Scientist: The target is a polyhydroxyalkanoic acid system protein from Spongiibacteraceae.

Target sequence: MANIQITHDYTMPADELKAKIDELAAEMAGRYQLQCTWSADNCMKFQRSGASGEIRINDGHLALSLKLGMMLGAFKSTIEKDMKKFLIDTIR

Starting nanobody sequence: QVQLQESGGGLVQAGGSLRLSCAASGRLLSDTLLGWFRKAPGKEREFVAAIYWDTGIAYYADSVKGRFAFSRDNAKNTVYLQMNSLKPEDTAVYYCVAEESGYNSRGESYDVVYWGQGTQVTVSS

Backbone model:
Amino acid sequence: MANIQITHDYTMPADELKAKIDELAAEMAGRYQLQCTWSADNCMKFQRSGASGEIRINDGHLALSLKLGMMLGAFKSTIEKDMKKFLIDTIR
Amino acid sequence: QVQLQESGGGLVQAGGSLRLSCAASGRLLSDTLLGWFRKAPGKEREFVAAIYWDTGIAYYADSVKGRFAFSRDNAKNTVYLQMNSLKPEDTAVYYCVAEESGYNSRGESYDVVYWGQGTQVTVSS
Repeated sequence: MANIQITHDYTMPADELKAKIDELAAEMAGRYQLQCTWSADNCMKFQRSGASGEIRINDGHLALSLKLGMMLGAFKSTIEKDMKKFLIDTIR
Repeated sequence: QVQLQESGGGLVQAGGSLRLSCAASGRLLSDTLLGWFRKAPGKEREFVAAIYWDTGIAYYADSVKGRFAFSRDNAKNTVYLQMNSLKPEDTAVYYCVAEESGYNSRGESYDVVYWGQGTQVTVSS
């Protein structure tokens, strides 16, 4: 039921983008205990009890989707705000 | 697989304290999210608090922040919810819940939820 979907445009080079996505993953791991793994050159997967999803990179566009389980669904708004703020602040 | 046994409910006056226990048996995944939901008459079941088993990091509903606190006893496979400054609106059946979710080796998502039987907490004025 509780799903987060975010799209975000970027212009930075691919290597720089991937470094910023790693930084987001570290922030999410520290704050929400999400475990993040690159499953392909253009896709990072999030795996954790209570949450799962991905960030997909498509030439100038990011698509982030996150499915929240029964317990973490209570924090959907907070998680979504935190992710959006990070993207706006760090990925151009 | 996982069985949850709650205890510690009861009747208490407003301002009082109770400590709920939830003992897990069976195999818990290391990243299992353990927590509490509560159900009051005429209201939908609501989230109270959760803790990741492996890290001990806990999350609380706004209505209980600062009043309720988790602790763990790893030797007993048990989590505790210390409930202080209890109010009549905390009256409910409290359910221990375990949630295990993620992706298996084939990339398929899974979400398994285990529920305890519930323990009654009643807070009188």

Colleague: Every structure and every effect on binding here is a computational prediction, not a measurement.

Scientist: Numbering each chain sequentially, what does Ser101 to Ala in the binder's CDR3 do?

Colleague: It comes out ahead in the prediction and becomes the baseline. Serine had hydrogen bonds with target Ser49 and Gly50, while alanine keeps only a bond from its backbone to Ser49. The hydroxyl seems dispensable, though the contacts don't explain the gain.

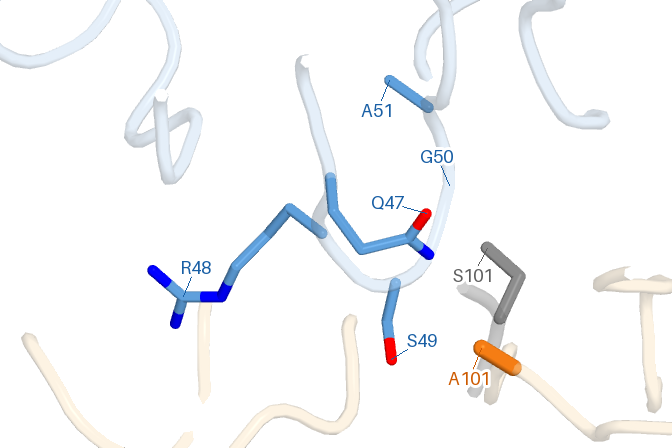
Ser101 to Ala beside target Gln47 through Ala51, with the old side chain gray, the new one orange and target residues blue. In every panel, a dashed line is a polar contact in that particular model; a bond that most other predictions lack is treated as absent in the text.

Scientist: What about Val113 to Asn, also in CDR3?

Colleague: The prediction is about level, so valine stays. Either side chain rests against target Met70, although with asparagine, binder Glu99 loses its hydrogen bond to the target's Met71 backbone.

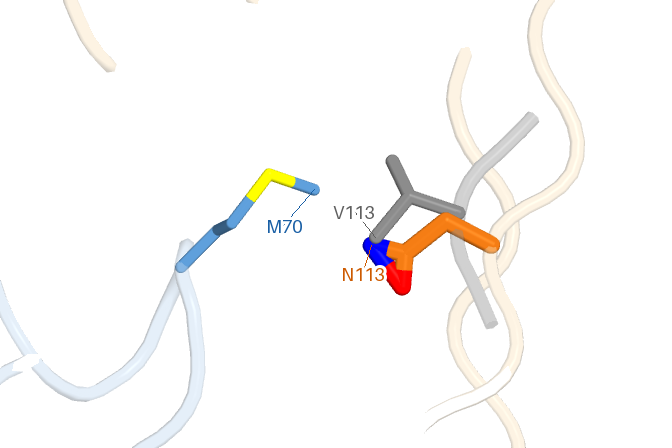
Val113 to Asn beside target Met70.

Scientist: And Gly35 to Phe in CDR1, with Asp111 to Asn in CDR3?

Colleague: That pair is predicted to bind far more weakly and is dropped. Gly35 only grazed target Met71, as Asp111 did target Met1, Gly69 and Met70. The variant cannot be placed reliably. A ring may not fit where glycine sat, but either replacement could be responsible.

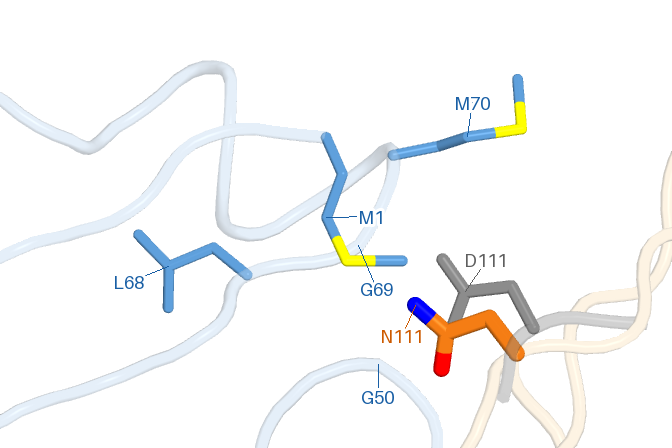
Asp111 to Asn near target Met1, Gly69 and Met70.

Scientist: How does Gly35 to Arg fare alongside Ser109 to Leu in CDR3?

Colleague: It falls far behind in the prediction, and the baseline stands. Ser109 lay at the fringe of target Gln47, Ser52 and Lys67. There are no trustworthy new contacts to read, but both this round and the previous one add bulk at binder position 35, which suggests crowding.

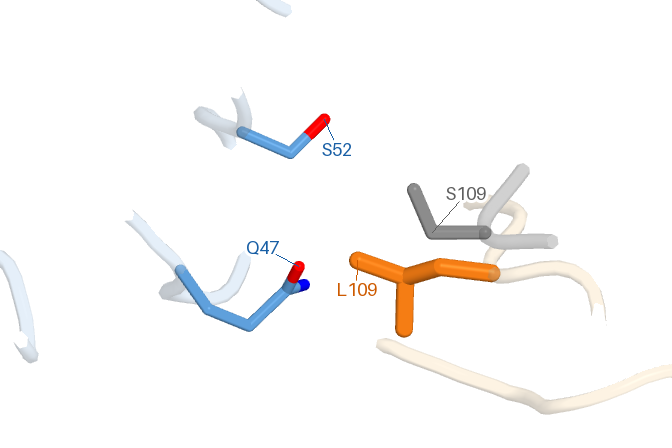
Ser109 to Leu near target Gln47 and Ser52, with the variant overlaid on the earlier design's pose.

Scientist: What happens with Asp31 to Leu in CDR1 and Tyr52 to Met in CDR2?

Colleague: Predicted binding is weaker, so neither is kept. Both new side chains lie against target Gln33 and Arg48, but the side-chain hydrogen bonds that aspartate and tyrosine made to target Ser49 are gone. Binder Asp54 also loses its salt bridge to Arg48. Nonpolar contact may be a poor substitute on this polar patch.

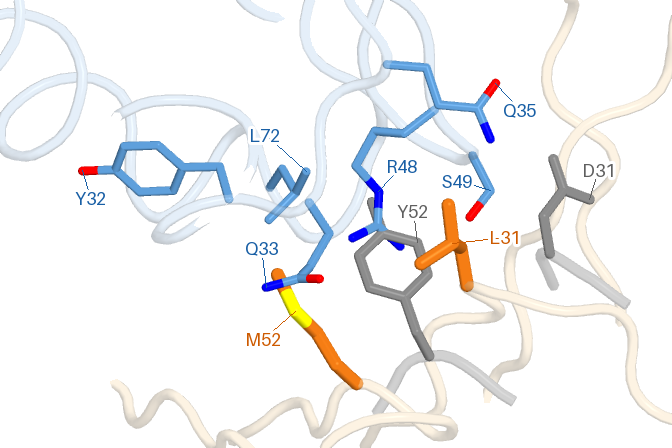
Asp31 to Leu and Tyr52 to Met among target Tyr32, Gln33, Arg48 and Ser49.

Scientist: And Tyr52 to Gln with Glu99 to Phe in CDR3?

Colleague: This comes out far behind in the prediction and is discarded. No dependable binding arrangement emerges. Glu99 accepted hydrogen bonds from the backbone of target Met70 and Met71, which phenylalanine cannot do, and Tyr52 had its ring against target Gln33 and Arg48. Either loss could matter.

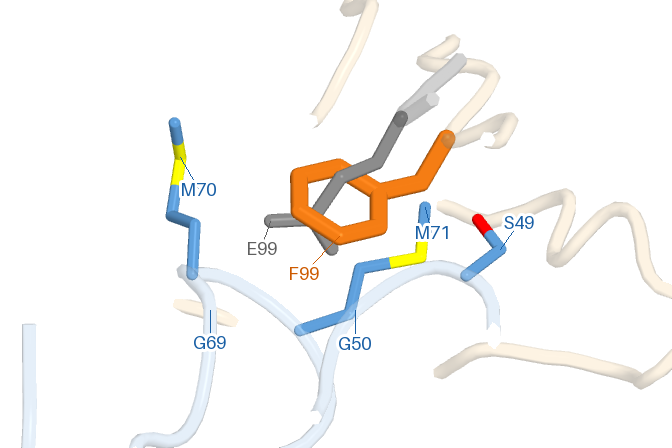
Glu99 to Phe near target Gly69, Met70 and Met71.

Scientist: What does Gly35 to Ser do alone?

Colleague: It is predicted to bind more weakly, so glycine remains. Serine makes fuller contact with target Met71, but binder Phe47 and Ala50 lose theirs, and binder Tyr52 switches its hydrogen bond from the backbone of target Ser49 to that of Tyr32. Glycine probably leaves room for Met71, which would also fit the larger setbacks with phenylalanine and arginine.

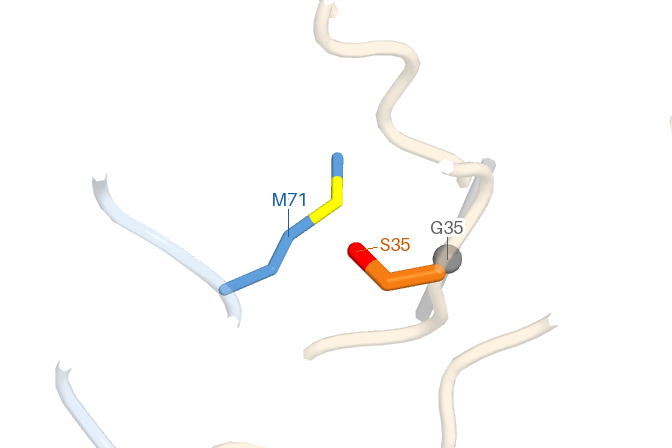
Gly35 to Ser beside target Met71.

Scientist: How about Leu34 to Phe in CDR1 and Ile57 to Val in CDR2?

Colleague: Together they come out ahead in the prediction, and both join the baseline. Binder residue 34 still only brushes target Met71, and valine meets target Gln33 as isoleucine did. The contacts offer no explanation, and neither replacement can be credited alone.

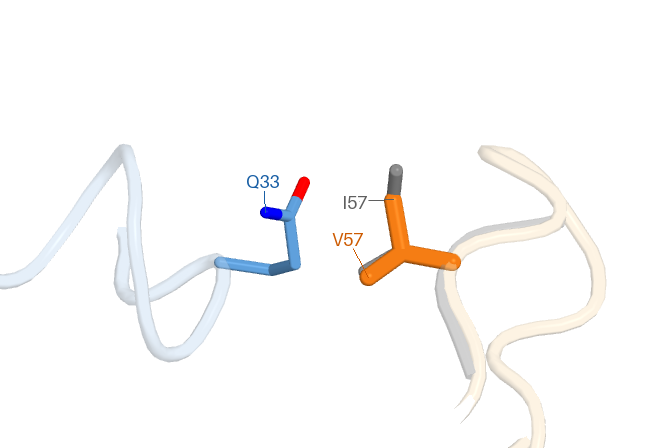
Ile57 to Val beside target Gln33.

Scientist: What does Val113 to Asn do on this baseline?

Colleague: Again the prediction hardly moves, and valine is retained. Contact with target Met70 persists, and binder Tyr59 picks up target Leu72. The position appears to accept either a small nonpolar side chain or a similarly sized polar one.

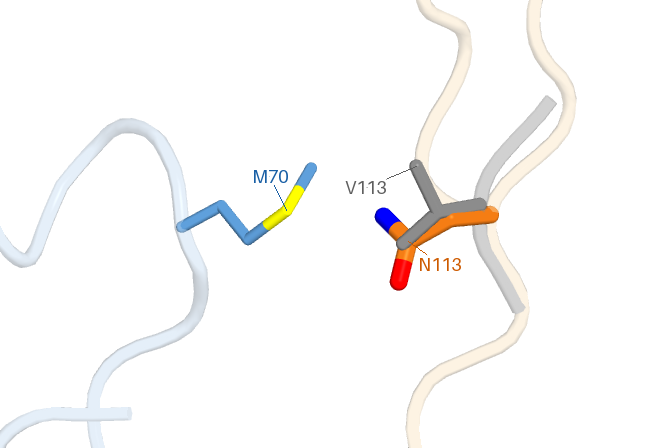
Val113 to Asn next to target Met70.

Scientist: And Thr32 to Ser in CDR1 with Tyr103 to Phe in CDR3?

Colleague: The pair lands behind in the prediction and is set aside. Binder residue 32 stays marginal to target Ser49. Phenylalanine touches target Gln47 but lacks the hydroxyl for tyrosine's hydrogen bond to it, and binder Asp31 loses its bond to the Ser49 backbone. Those polar losses may account for the result.

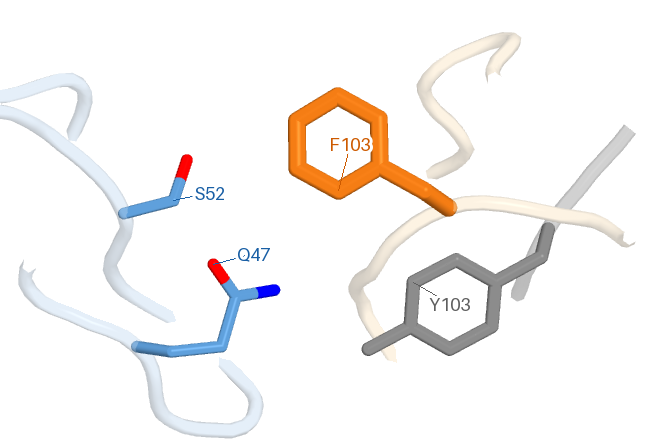
Tyr103 to Phe near target Gln47 and Ser52.

Scientist: What about Tyr52 to Glu by itself?

Colleague: Weaker binding is predicted, so tyrosine stays. Glutamate forms a salt bridge with target Arg48, but binder Asp31 and Asp54 lose theirs. Tyrosine's contact with target Gln33 and its bond to the Ser49 backbone go too. The added acid seems to compete for an arginine that already has partners.

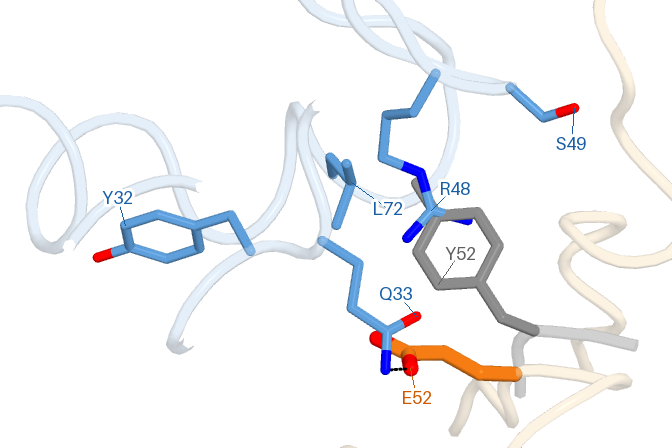
Tyr52 to Glu among target Gln33, Arg48 and Ser49.

Scientist: And Asp31 to Tyr?

Colleague: That comes out behind in the prediction and is not carried forward. Tyrosine lies against target Ser49 and still bonds to it through the binder backbone, but aspartate's side-chain hydrogen bonds and salt bridge to target Arg48 disappear. A short acidic side chain appears to suit this spot better.

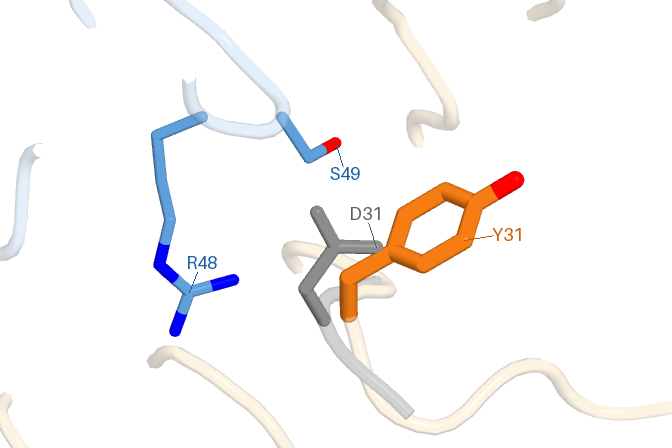
Asp31 to Tyr beside target Arg48 and Ser49.

Scientist: What comes of Leu33 to Ser in CDR1 and Glu100 to Gln in CDR3?

Colleague: The design is predicted to bind more tightly and becomes the baseline. Serine keeps leucine's contact with target Met71 and adds hydrogen bonds to target Arg48 and Ser49, including the Ser49 backbone. Binder residue 100 remains peripheral. The new bonds may outweigh the loss of the Arg48 salt bridges and of binder Tyr52's bond to Ser49, though this round doesn't separate the replacements.

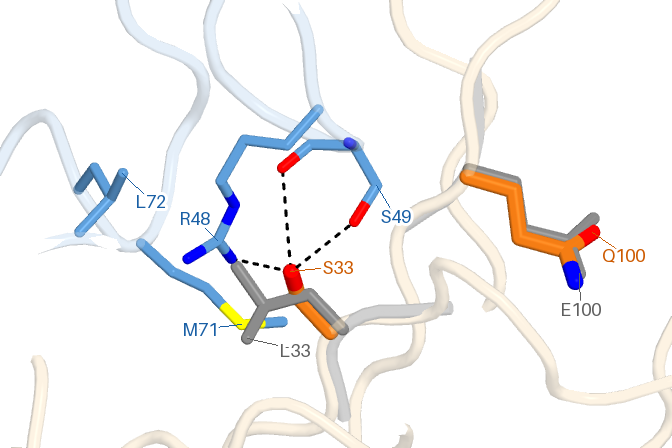
Leu33 to Ser and Glu100 to Gln near target Arg48, Ser49, Met71 and Leu72.

Scientist: How do Thr55 to Ser and Tyr59 to Ser, both in CDR2, turn out?

Colleague: They are predicted to bind much more weakly, leaving the baseline unchanged. Both old residues touched target Gln33, and Tyr59 also lay against target Leu72 and Phe75. Now the binder shifts: its Ser55 has no stable partner, its Ser59 meets target Ala74 and Phe75, and its Asp31 and Ser33 lose bonds to target Ser49. The larger side chains may have helped set its orientation.

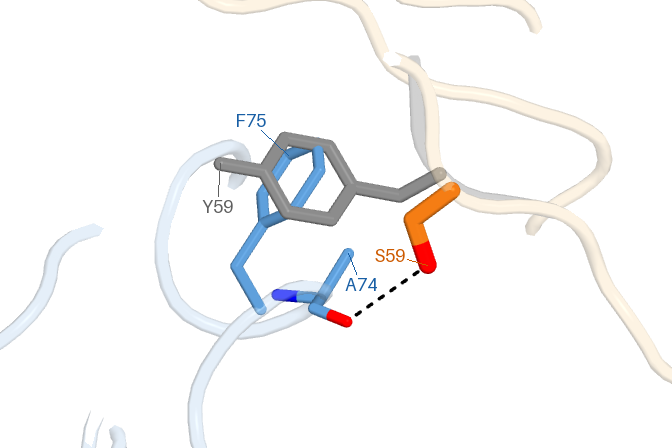
Tyr59 to Ser near target Ala74 and Phe75, with the old binder overlaid on the new pose.

Scientist: And Asp31 to Ser with Tyr59 to Leu?

Colleague: The prediction puts that behind, and both are dropped. Binder Ser31 scarcely reaches target Arg48 and Ser49, where aspartate was well engaged. Leucine keeps target Phe75 but gives up Leu72 and the hydrogen bond to Gln33. Binder Ser33 also loses some of its hold, so the cost may be spread across both loops.

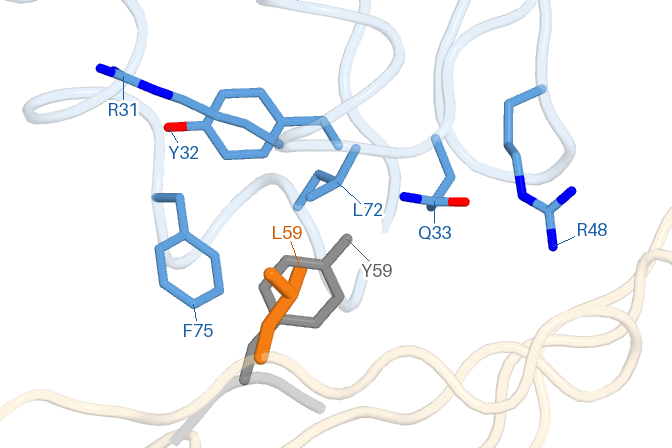
Tyr59 to Leu among target Gln33, Leu72 and Phe75.

Scientist: What does Tyr59 to Lys do?

Colleague: It is roughly a tie in the prediction, so tyrosine remains. Lysine preserves contact with target Leu72 and Phe75, adds Tyr32, and bonds to the backbone of target Arg31 instead of to Gln33. Its long carbon chain and polar tip plausibly stand in for tyrosine's ring and hydroxyl, a combination that serine and leucine lack.

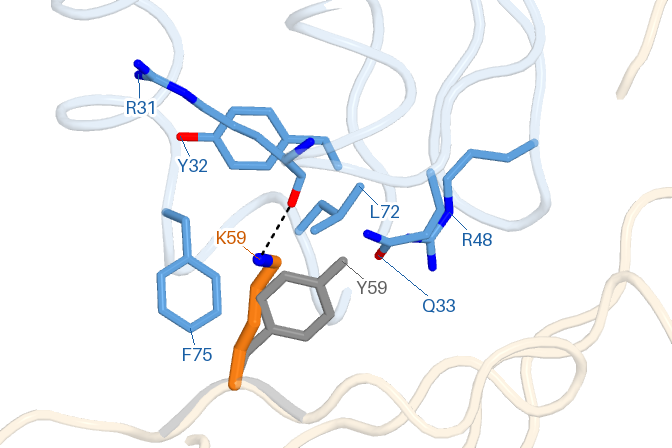
Tyr59 to Lys among target Arg31, Tyr32, Leu72 and Phe75.

Scientist: And Ser33 to Trp in CDR1?

Colleague: Tighter binding is predicted, and it enters the baseline. Tryptophan gives up some of serine's hydrogen bonds but retains one to the backbone of target Ser49, while spreading across target Gln33, Ser49, Met71 and Leu72. Binder Tyr52 gains a bond to target Arg48, though binder Phe47 leaves Met71. The indole seems to pair a hydrogen bond donor, which leucine lacked, with a broad surface, which serine lacked.

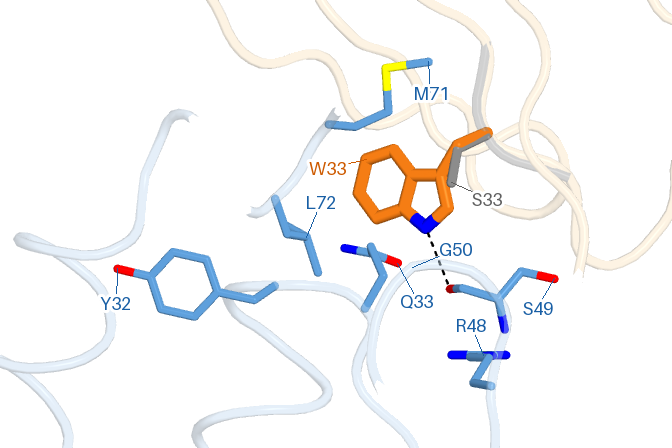
Ser33 to Trp among target Gln33, Arg48, Ser49, Met71 and Leu72.

Scientist: Which design is best overall?

Colleague: That one, which comes out far ahead of the start in the prediction and has a confidently modelled interface. It carries Leu33 to Trp, Leu34 to Phe, Ile57 to Val, Glu100 to Gln and Ser101 to Ala.

Its sequence: QVQLQESGGGLVQAGGSLRLSCAASGRLLSDTWFGWFRKAPGKEREFVAAIYWDTGVAYYADSVKGRFAFSRDNAKNTVYLQMNSLKPEDTAVYYCVAEQAGYNSRGESYDVVYWGQGTQVTVSS

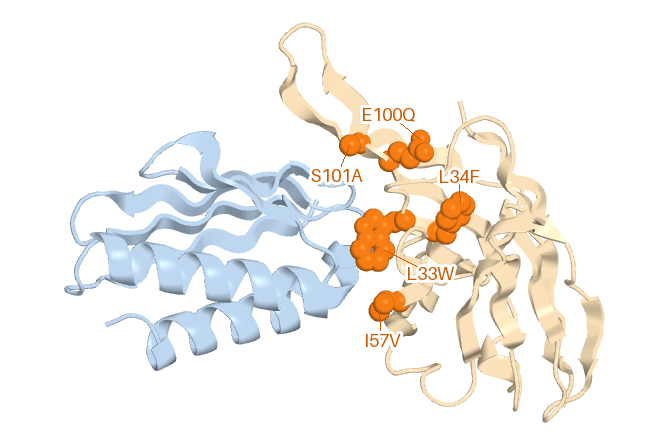
The whole final complex, with the target pale blue, the binder pale orange and side chains that differ from the start as orange spheres.

Scientist: So what does this target want from a binder?

Colleague: The predictions favor hydrogen bonds around target Arg48 and Ser49, beside nonpolar cover for target Met70, Met71, Leu72 and Phe75. Tryptophan at binder position 33 serves both patches. Around it they favor a short acid at 31, tyrosine at 52, alanine over serine at 101, and a long, polar-tipped side chain such as tyrosine or lysine at 59.

Binder Phe37, Phe47, Ala50, Val97 and Trp115 supply much of the modelled nonpolar cover, though none is varied. Its Glu99, which bonds to the target backbone, and Tyr103 look worth keeping, on evidence from paired replacements only. The predictions argue against adding a side chain at binder Gly35, trading Tyr52 for another acid near target Arg48, or shortening binder residues 55 and 59 together.